Engineer: A lone tryptophan sits in a helix at the binding site of this target, a putative addiction module antidote protein from unclassified Betaproteobacteria.

The target is: MKRERKAVPAAVPHEDWLLEQLTDAEFAAEYLNAALVEGDQAAFMLALRDVARARGGMTAVARRTGMNRVALTRALSESGNPELRSLTKILDASGVRLQFVAQCARRGGGRAAKTSARRGA

The starting minibinder is: MSWEDVYKELGVTEEEVREVFKENGMPEEMIDAFEDNEENRKLFKERYRRIKILAVKPFFRKIIKRLR

A model of the two together, with the target as the first chain:
């Protein structure tokens, strides 16, 4: 079944279009926030890499943060887990800052989840 | 590493992925033509994730329509 699935669109302008939109700081912040809502760390790291590429490029971000370019590339990889200091520097070099918002914990409260409610089977 | 493993990693079924790509203007024939190699699997995962991110809010759909 090797040739069962192929999805590399040769002429899809999606990435180029996206990087153009990410030059806008508001769009970039919303994109990063949406990636966090998605909840997948790989998605967030992808979004972070996209923003860095769009808002100065990897070479410029490396110079502004004082990071080696290889180290920056590894830190922004899919499996990267940069320390908070490094993340903050990368975001600042990209024109974006961390901001926290309250969760609506009361809605999901976890009360029902405690018992697992297996009666619905 | 089959595409089945990729779908498991993303937590979706093939039908779900095809529906997402179709809703975002990607022909199913491109999905079928996708060669099974490491580079293409990476590109596939990244494109799917970007689509999912952009689908989180109607805000992005408005901008996409205005641009194209």
């Amino acid at each position: 079944m090797k040739r069962e699935r192929k999805a590399v669109p040769a002429a899809v302008p999606h990435e180029d279009w996206l990087l153009e939109q990410l030059t806008d700081a508001e769009f970039a912040a919303e994109y990063l926030n949406a990636a966090l809502v998605e909840g997948d760390q790989a998605a967030f790291m992808l979004a972070l890499r996209d923003v860095a590429r769009a808002r100065g490029g990897m070479t410029a971000v490396a110079r502004r943060t004082g990071m080696n370019r290889v180290a920056l590339t590894r830190a922004l990889s899919e499996s990267g887990n940069p320390e908070l200091r490094s993340l903050t520097k990368i975001l600042d070099a990209s024109g974006v800052r961390l901001q926290f918002v309250a969760q609506c914990a009361r809605r999901g409260g976890g009360r029902a989840a405690k018992t697992s409610a297996r009666r619905g089977a | 590493m089959s595409w089945e493993d990729v779908y498991k990693e993303l937590g979706v079924t093939e039908e779900e992925v095809r529906e997402v790509f179709k809703e975002n203007g990607m022909p199913e024939e491109m999905i079928d033509a996708f060669e099974d190699n490491e580079e293409n699997r990476k590109l596939f995962k990244e494109r799917y994730r970007r689509i999912k991110i952009l689908a989180v809010k109607p805000f992005f759909r408005k901008i996409i329509k205005r641009l194209r």

How do they meet?

Analyst: All structures and binding outcomes here are computational estimates, with nothing measured. The binder's fourth helix lies across the target's Trp17, Phe27 and Tyr31, and forms salt bridges nearby. Each candidate is compared with its parent, the best design so far.

Engineer: What do W3L and L54D do?

Analyst: They are predicted to weaken binding. Trp3, in the binder's first helix, only grazes the target. Leu54, in the fourth, rests against the target's Tyr31, whereas Asp54 finds no stable partner, and the pose moves. A charge probably suits this aromatic surface poorly.

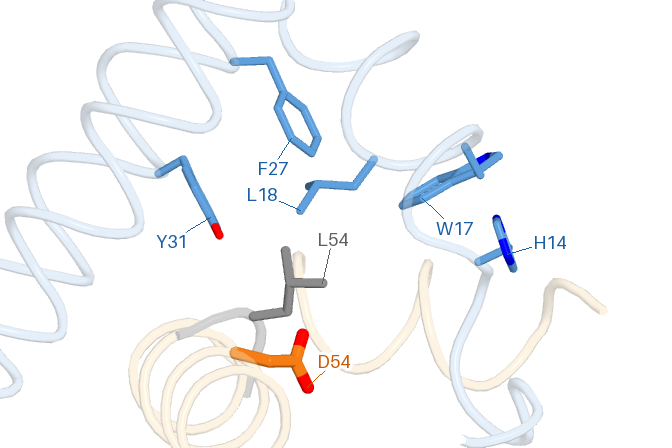
L54D near the target's Trp17, Phe27 and Tyr31, with the old side chain gray, the new one orange and target residues blue. Each close-up shows one of several predicted models, with close polar atoms joined by dashes; the text follows the consensus of the predictions, so the two can differ.

Engineer: And K45R with R49F?

Analyst: That candidate ranks lower, with no reliable pose. In the parent, both fourth-helix residues pair with the target's Glu78, and Arg49 also pairs with its Asp40. Phenylalanine cannot form salt bridges, a plausible cause.

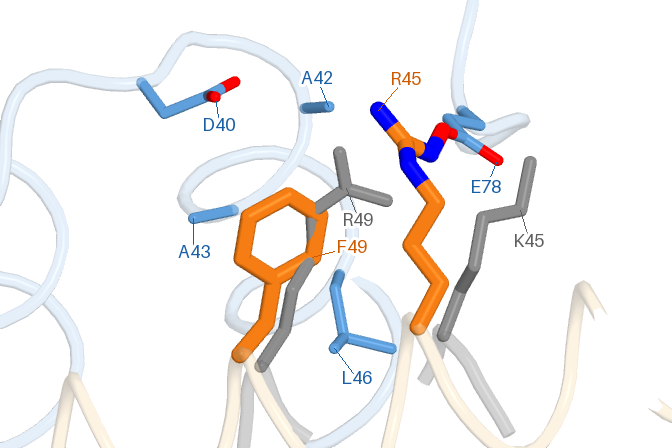
R49F and K45R near the target's Asp40, Ala43 and Glu78.

Engineer: What about M30E and K57L?

Analyst: The modelled interaction gets stronger, and this becomes the parent. The binder's Lys57 gives up a salt bridge to the target's Glu30, while Leu57 nestles against that residue, Phe27 and Tyr31 in a shifted pose. Covering the rings may be worth more than the charge pair. However, the binder's new Glu30, in its third helix, also settles against the target's Val8, so credit is uncertain.

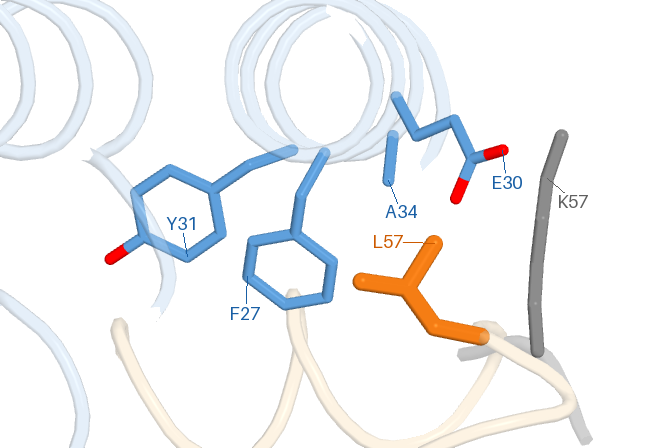
K57L beside the target's Phe27, Glu30 and Tyr31.

Engineer: How do R47M and P58F fare?

Analyst: They give a better predicted binder, and both carry forward. Position 47 has little target contact either way. Phe58 reaches the target's Trp17, which Pro58 did not, as the binder's Phe60 moves from Trp17 to Val37. Aromatic packing could help, as could removing a proline from the helix.

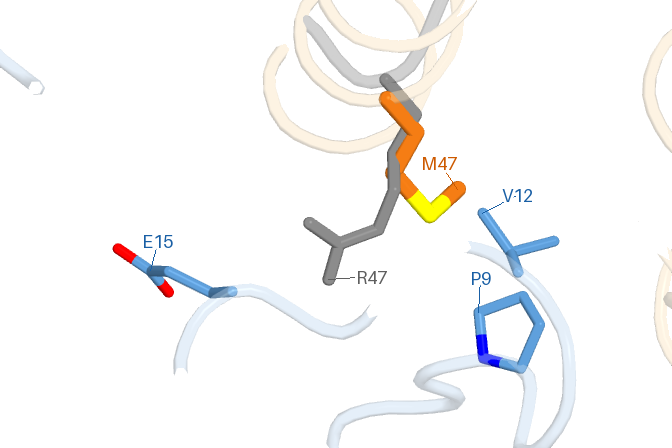
R47M near the target's Pro9, Val12 and Glu15.

Engineer: What happens with F60K and R61F?

Analyst: The modelled interaction gets weaker. Lys60 loses phenylalanine's contact with the target's Val37. The binder's Arg61 lies against the target's Phe27 and pairs with its Glu30, while Phe61 merely leans on that glutamate. Either loss could matter.

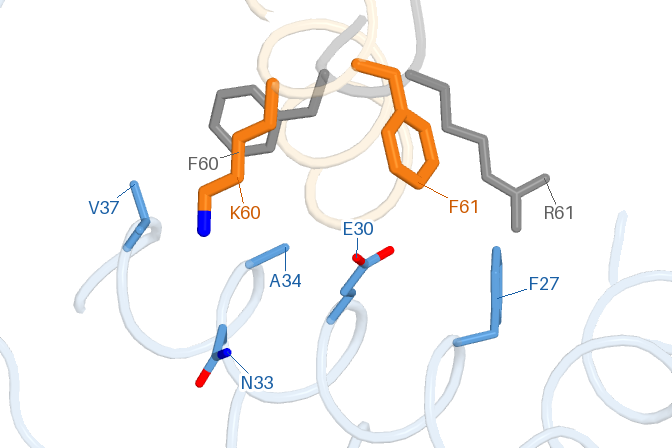
R61F and F60K near the target's Phe27, Glu30 and Val37.

Engineer: And L54F with L57V?

Analyst: This candidate ranks lower. Phe54 keeps leucine's contacts and adds the target's Leu18 and Phe27, but the shorter Val57 retains only Phe27, losing Glu30 and Tyr31. Either the ring fits awkwardly or its gains fail to cover the loss at 57.

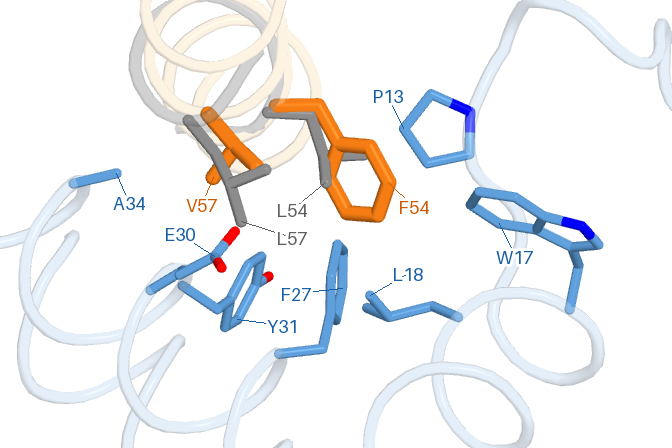
L54F and L57V among the target's Trp17, Phe27 and Tyr31.

Engineer: What comes of E9R and V56L?

Analyst: They are predicted to diminish binding. Arg9, in the binder's first helix, turns a like-charge approach to the target's Glu78 into a salt bridge. Leu56, though, trades the target's Ala34 for Glu38 while keeping Val37. Leucine's shape may fit less well, outweighing the new charge pair.

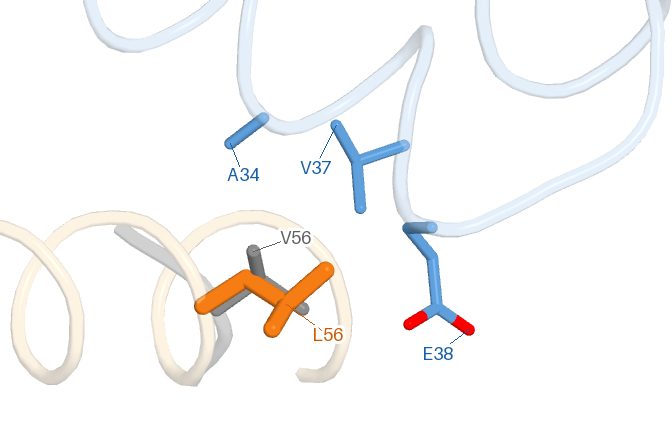
V56L beside the target's Ala34, Val37 and Glu38.

Engineer: How about W3F and R66K?

Analyst: The pair is predicted to boost binding, making this the new parent. Neither position, near opposite ends of the binder, has a lasting target contact before or after, so contacts don't explain the gain.

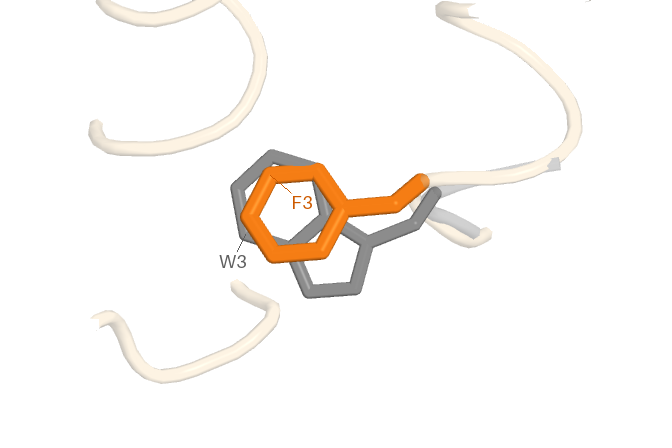
W3F, with no target residue close enough to draw.

Engineer: What do E30P and F60L do?

Analyst: The candidate ranks far lower, and its pose moves. Leu60 only brushes the target's Ala34 and Val37, where Phe60 sat firmly against Val37. The binder's position 30 has no stable target contact either way, but proline could distort its third helix.

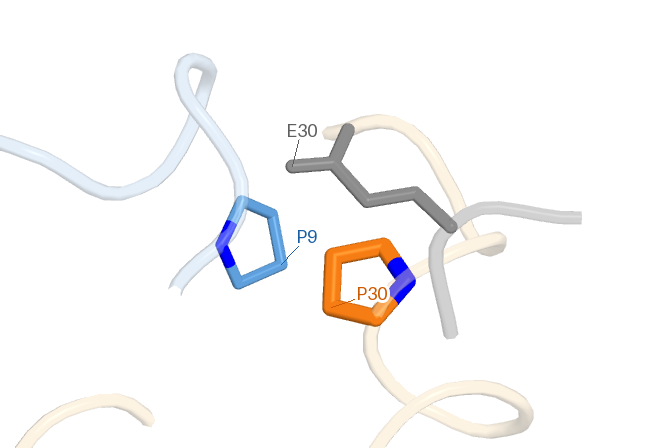
E30P near the target's Pro9, with the old binder laid onto the new pose.

Engineer: And F44M with A55G?

Analyst: Predicted binding is essentially unchanged, so the parent stays. Both lie in the fourth helix without engaging the target, before or after. A new contact between the binder's Met26 and the target's Ala11 brings no evident benefit.

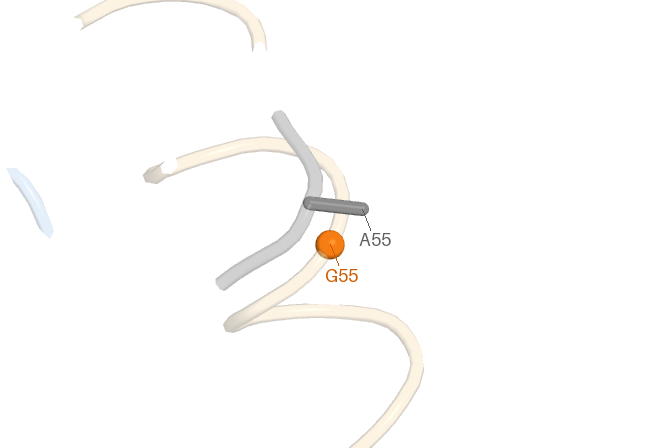
A55G, with no target residue near enough to show.

Engineer: What about I53V and R61F?

Analyst: They make a poorer predicted binder. Ile53 fits among the target's Tyr31, Ala34, Ala35 and Ala43, and the smaller valine no longer reaches Ala43. Phe61 again forfeits the salt bridge to the target's Glu30, and the pose shifts. The two effects cannot be separated.

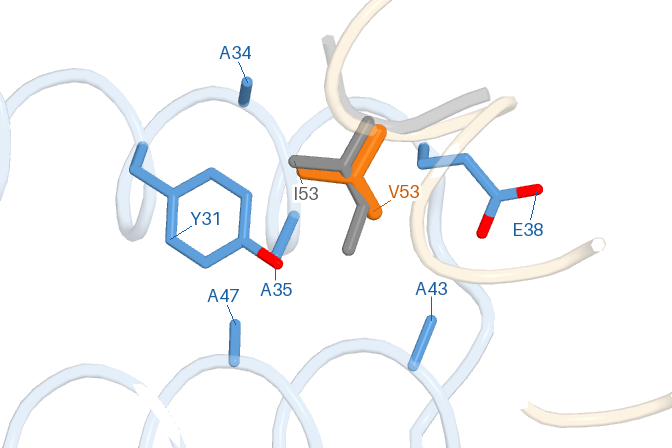
I53V among the target's Tyr31, Ala34, Ala35 and Ala43.

Engineer: How do I53Y and F58K turn out?

Analyst: The modelled interaction gets much weaker, with no dependable pose. Tyrosine may be too bulky for the alanine-lined space Ile53 fills, and lysine removes the ring that met the target's Trp17.

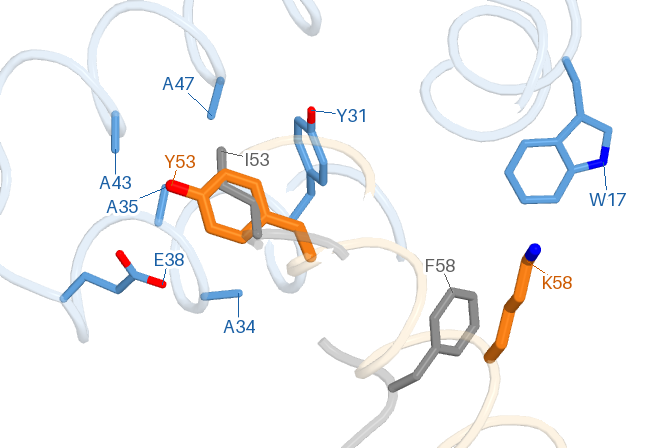
I53Y and F58K near the target's Trp17, Tyr31 and Ala43.

Engineer: And E39S with R50Y?

Analyst: This ranks far lower, and its placement is uncertain. The binder's Glu39 has no steady partner on the target, so suspicion falls on Arg50. That arginine lies against the target's Leu18 and Leu46 and pairs with its Asp50, and tyrosine cannot supply the charge.

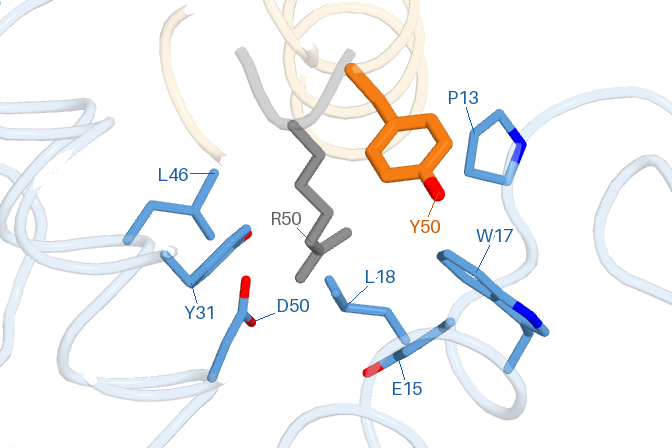
R50Y near the target's Leu18, Leu46 and Asp50, with the variant laid onto the earlier design's pose.

Engineer: What follows from E30F and L54A?

Analyst: They are predicted to weaken binding. The binder's Phe30 picks up the target's Pro9, but Ala54 loses leucine's contacts with Trp17, Phe27 and Tyr31, and the pose moves. Alanine is probably too short to span those rings.

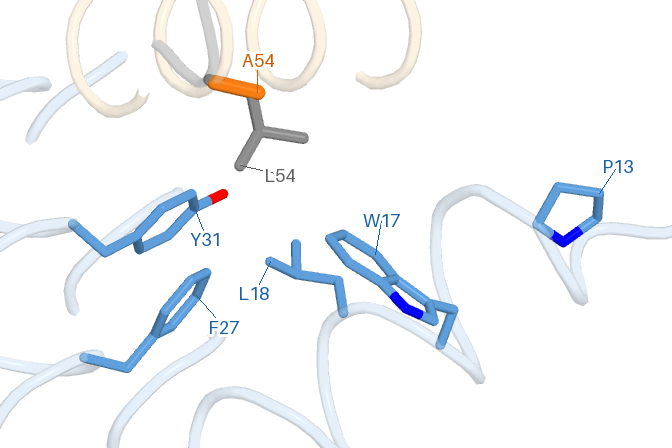
L54A facing the target's Trp17, Phe27 and Tyr31.

Engineer: What about V56L with L57D?

Analyst: That is a much poorer predicted binder. Leu56 keeps only the target's Val37, losing Ala34 and Glu38. Asp57 loses the target's Phe27 and Tyr31 and puts a negative charge beside its Glu30. The pose shifts and the binder's Arg61 loses its salt bridge. Repulsion and lost packing probably both contribute.

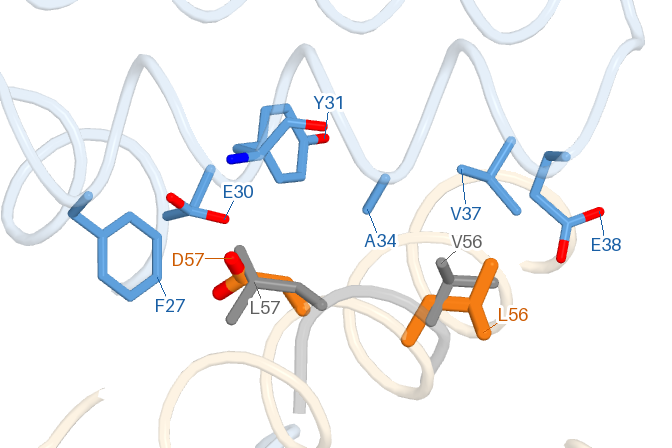
L57D and V56L near the target's Phe27, Glu30, Tyr31 and Val37.

Engineer: And E39A with V56I?

Analyst: The candidate ranks about level with the parent, which is kept. The binder's position 39 stays out of contact. Ile56 preserves valine's contacts with the target's Ala34, Val37 and Glu38, perhaps because both side chains branch close to the backbone.

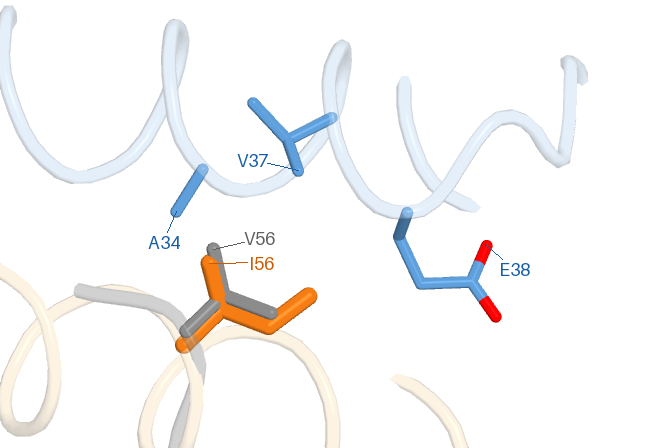
V56I against the target's Ala34, Val37 and Glu38.

Engineer: Which design comes out best?

Analyst: The one carrying W3F, M30E, R47M, K57L, P58F and R66K. It ranks far higher than the start, and its predicted interface is confident.

Its sequence is: MSFEDVYKELGVTEEEVREVFKENGMPEEEIDAFEDNEENRKLFKEMYRRIKILAVLFFFRKIIKKLR

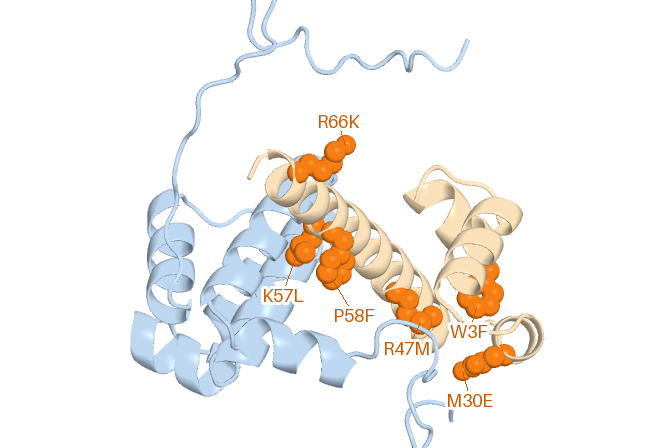
The final complex, with the target pale blue, the binder pale orange and side chains that differ from the start as orange spheres.

Engineer: What does this target want from a binder?

Analyst: The predictions favor a helix with a fitted hydrophobic face, though paired changes make each preference an inference. The binder's Leu54 and Leu57 cover the target's aromatic patch, and Phe58 meets its Trp17. Isoleucine suits the binder's position 53, valine or isoleucine 56, and phenylalanine 60.

Around that face, they favor positive side chains facing the target's acids: Lys45 and Arg49 toward Glu78, Arg49 also toward Asp40, Arg50 toward Asp50, and Arg61 toward Glu30. They argue against acidic or smaller residues at binder positions 54 and 57, resizing 53, leucine at 56, proline within helices, and exchanging those arginines for aromatic rings.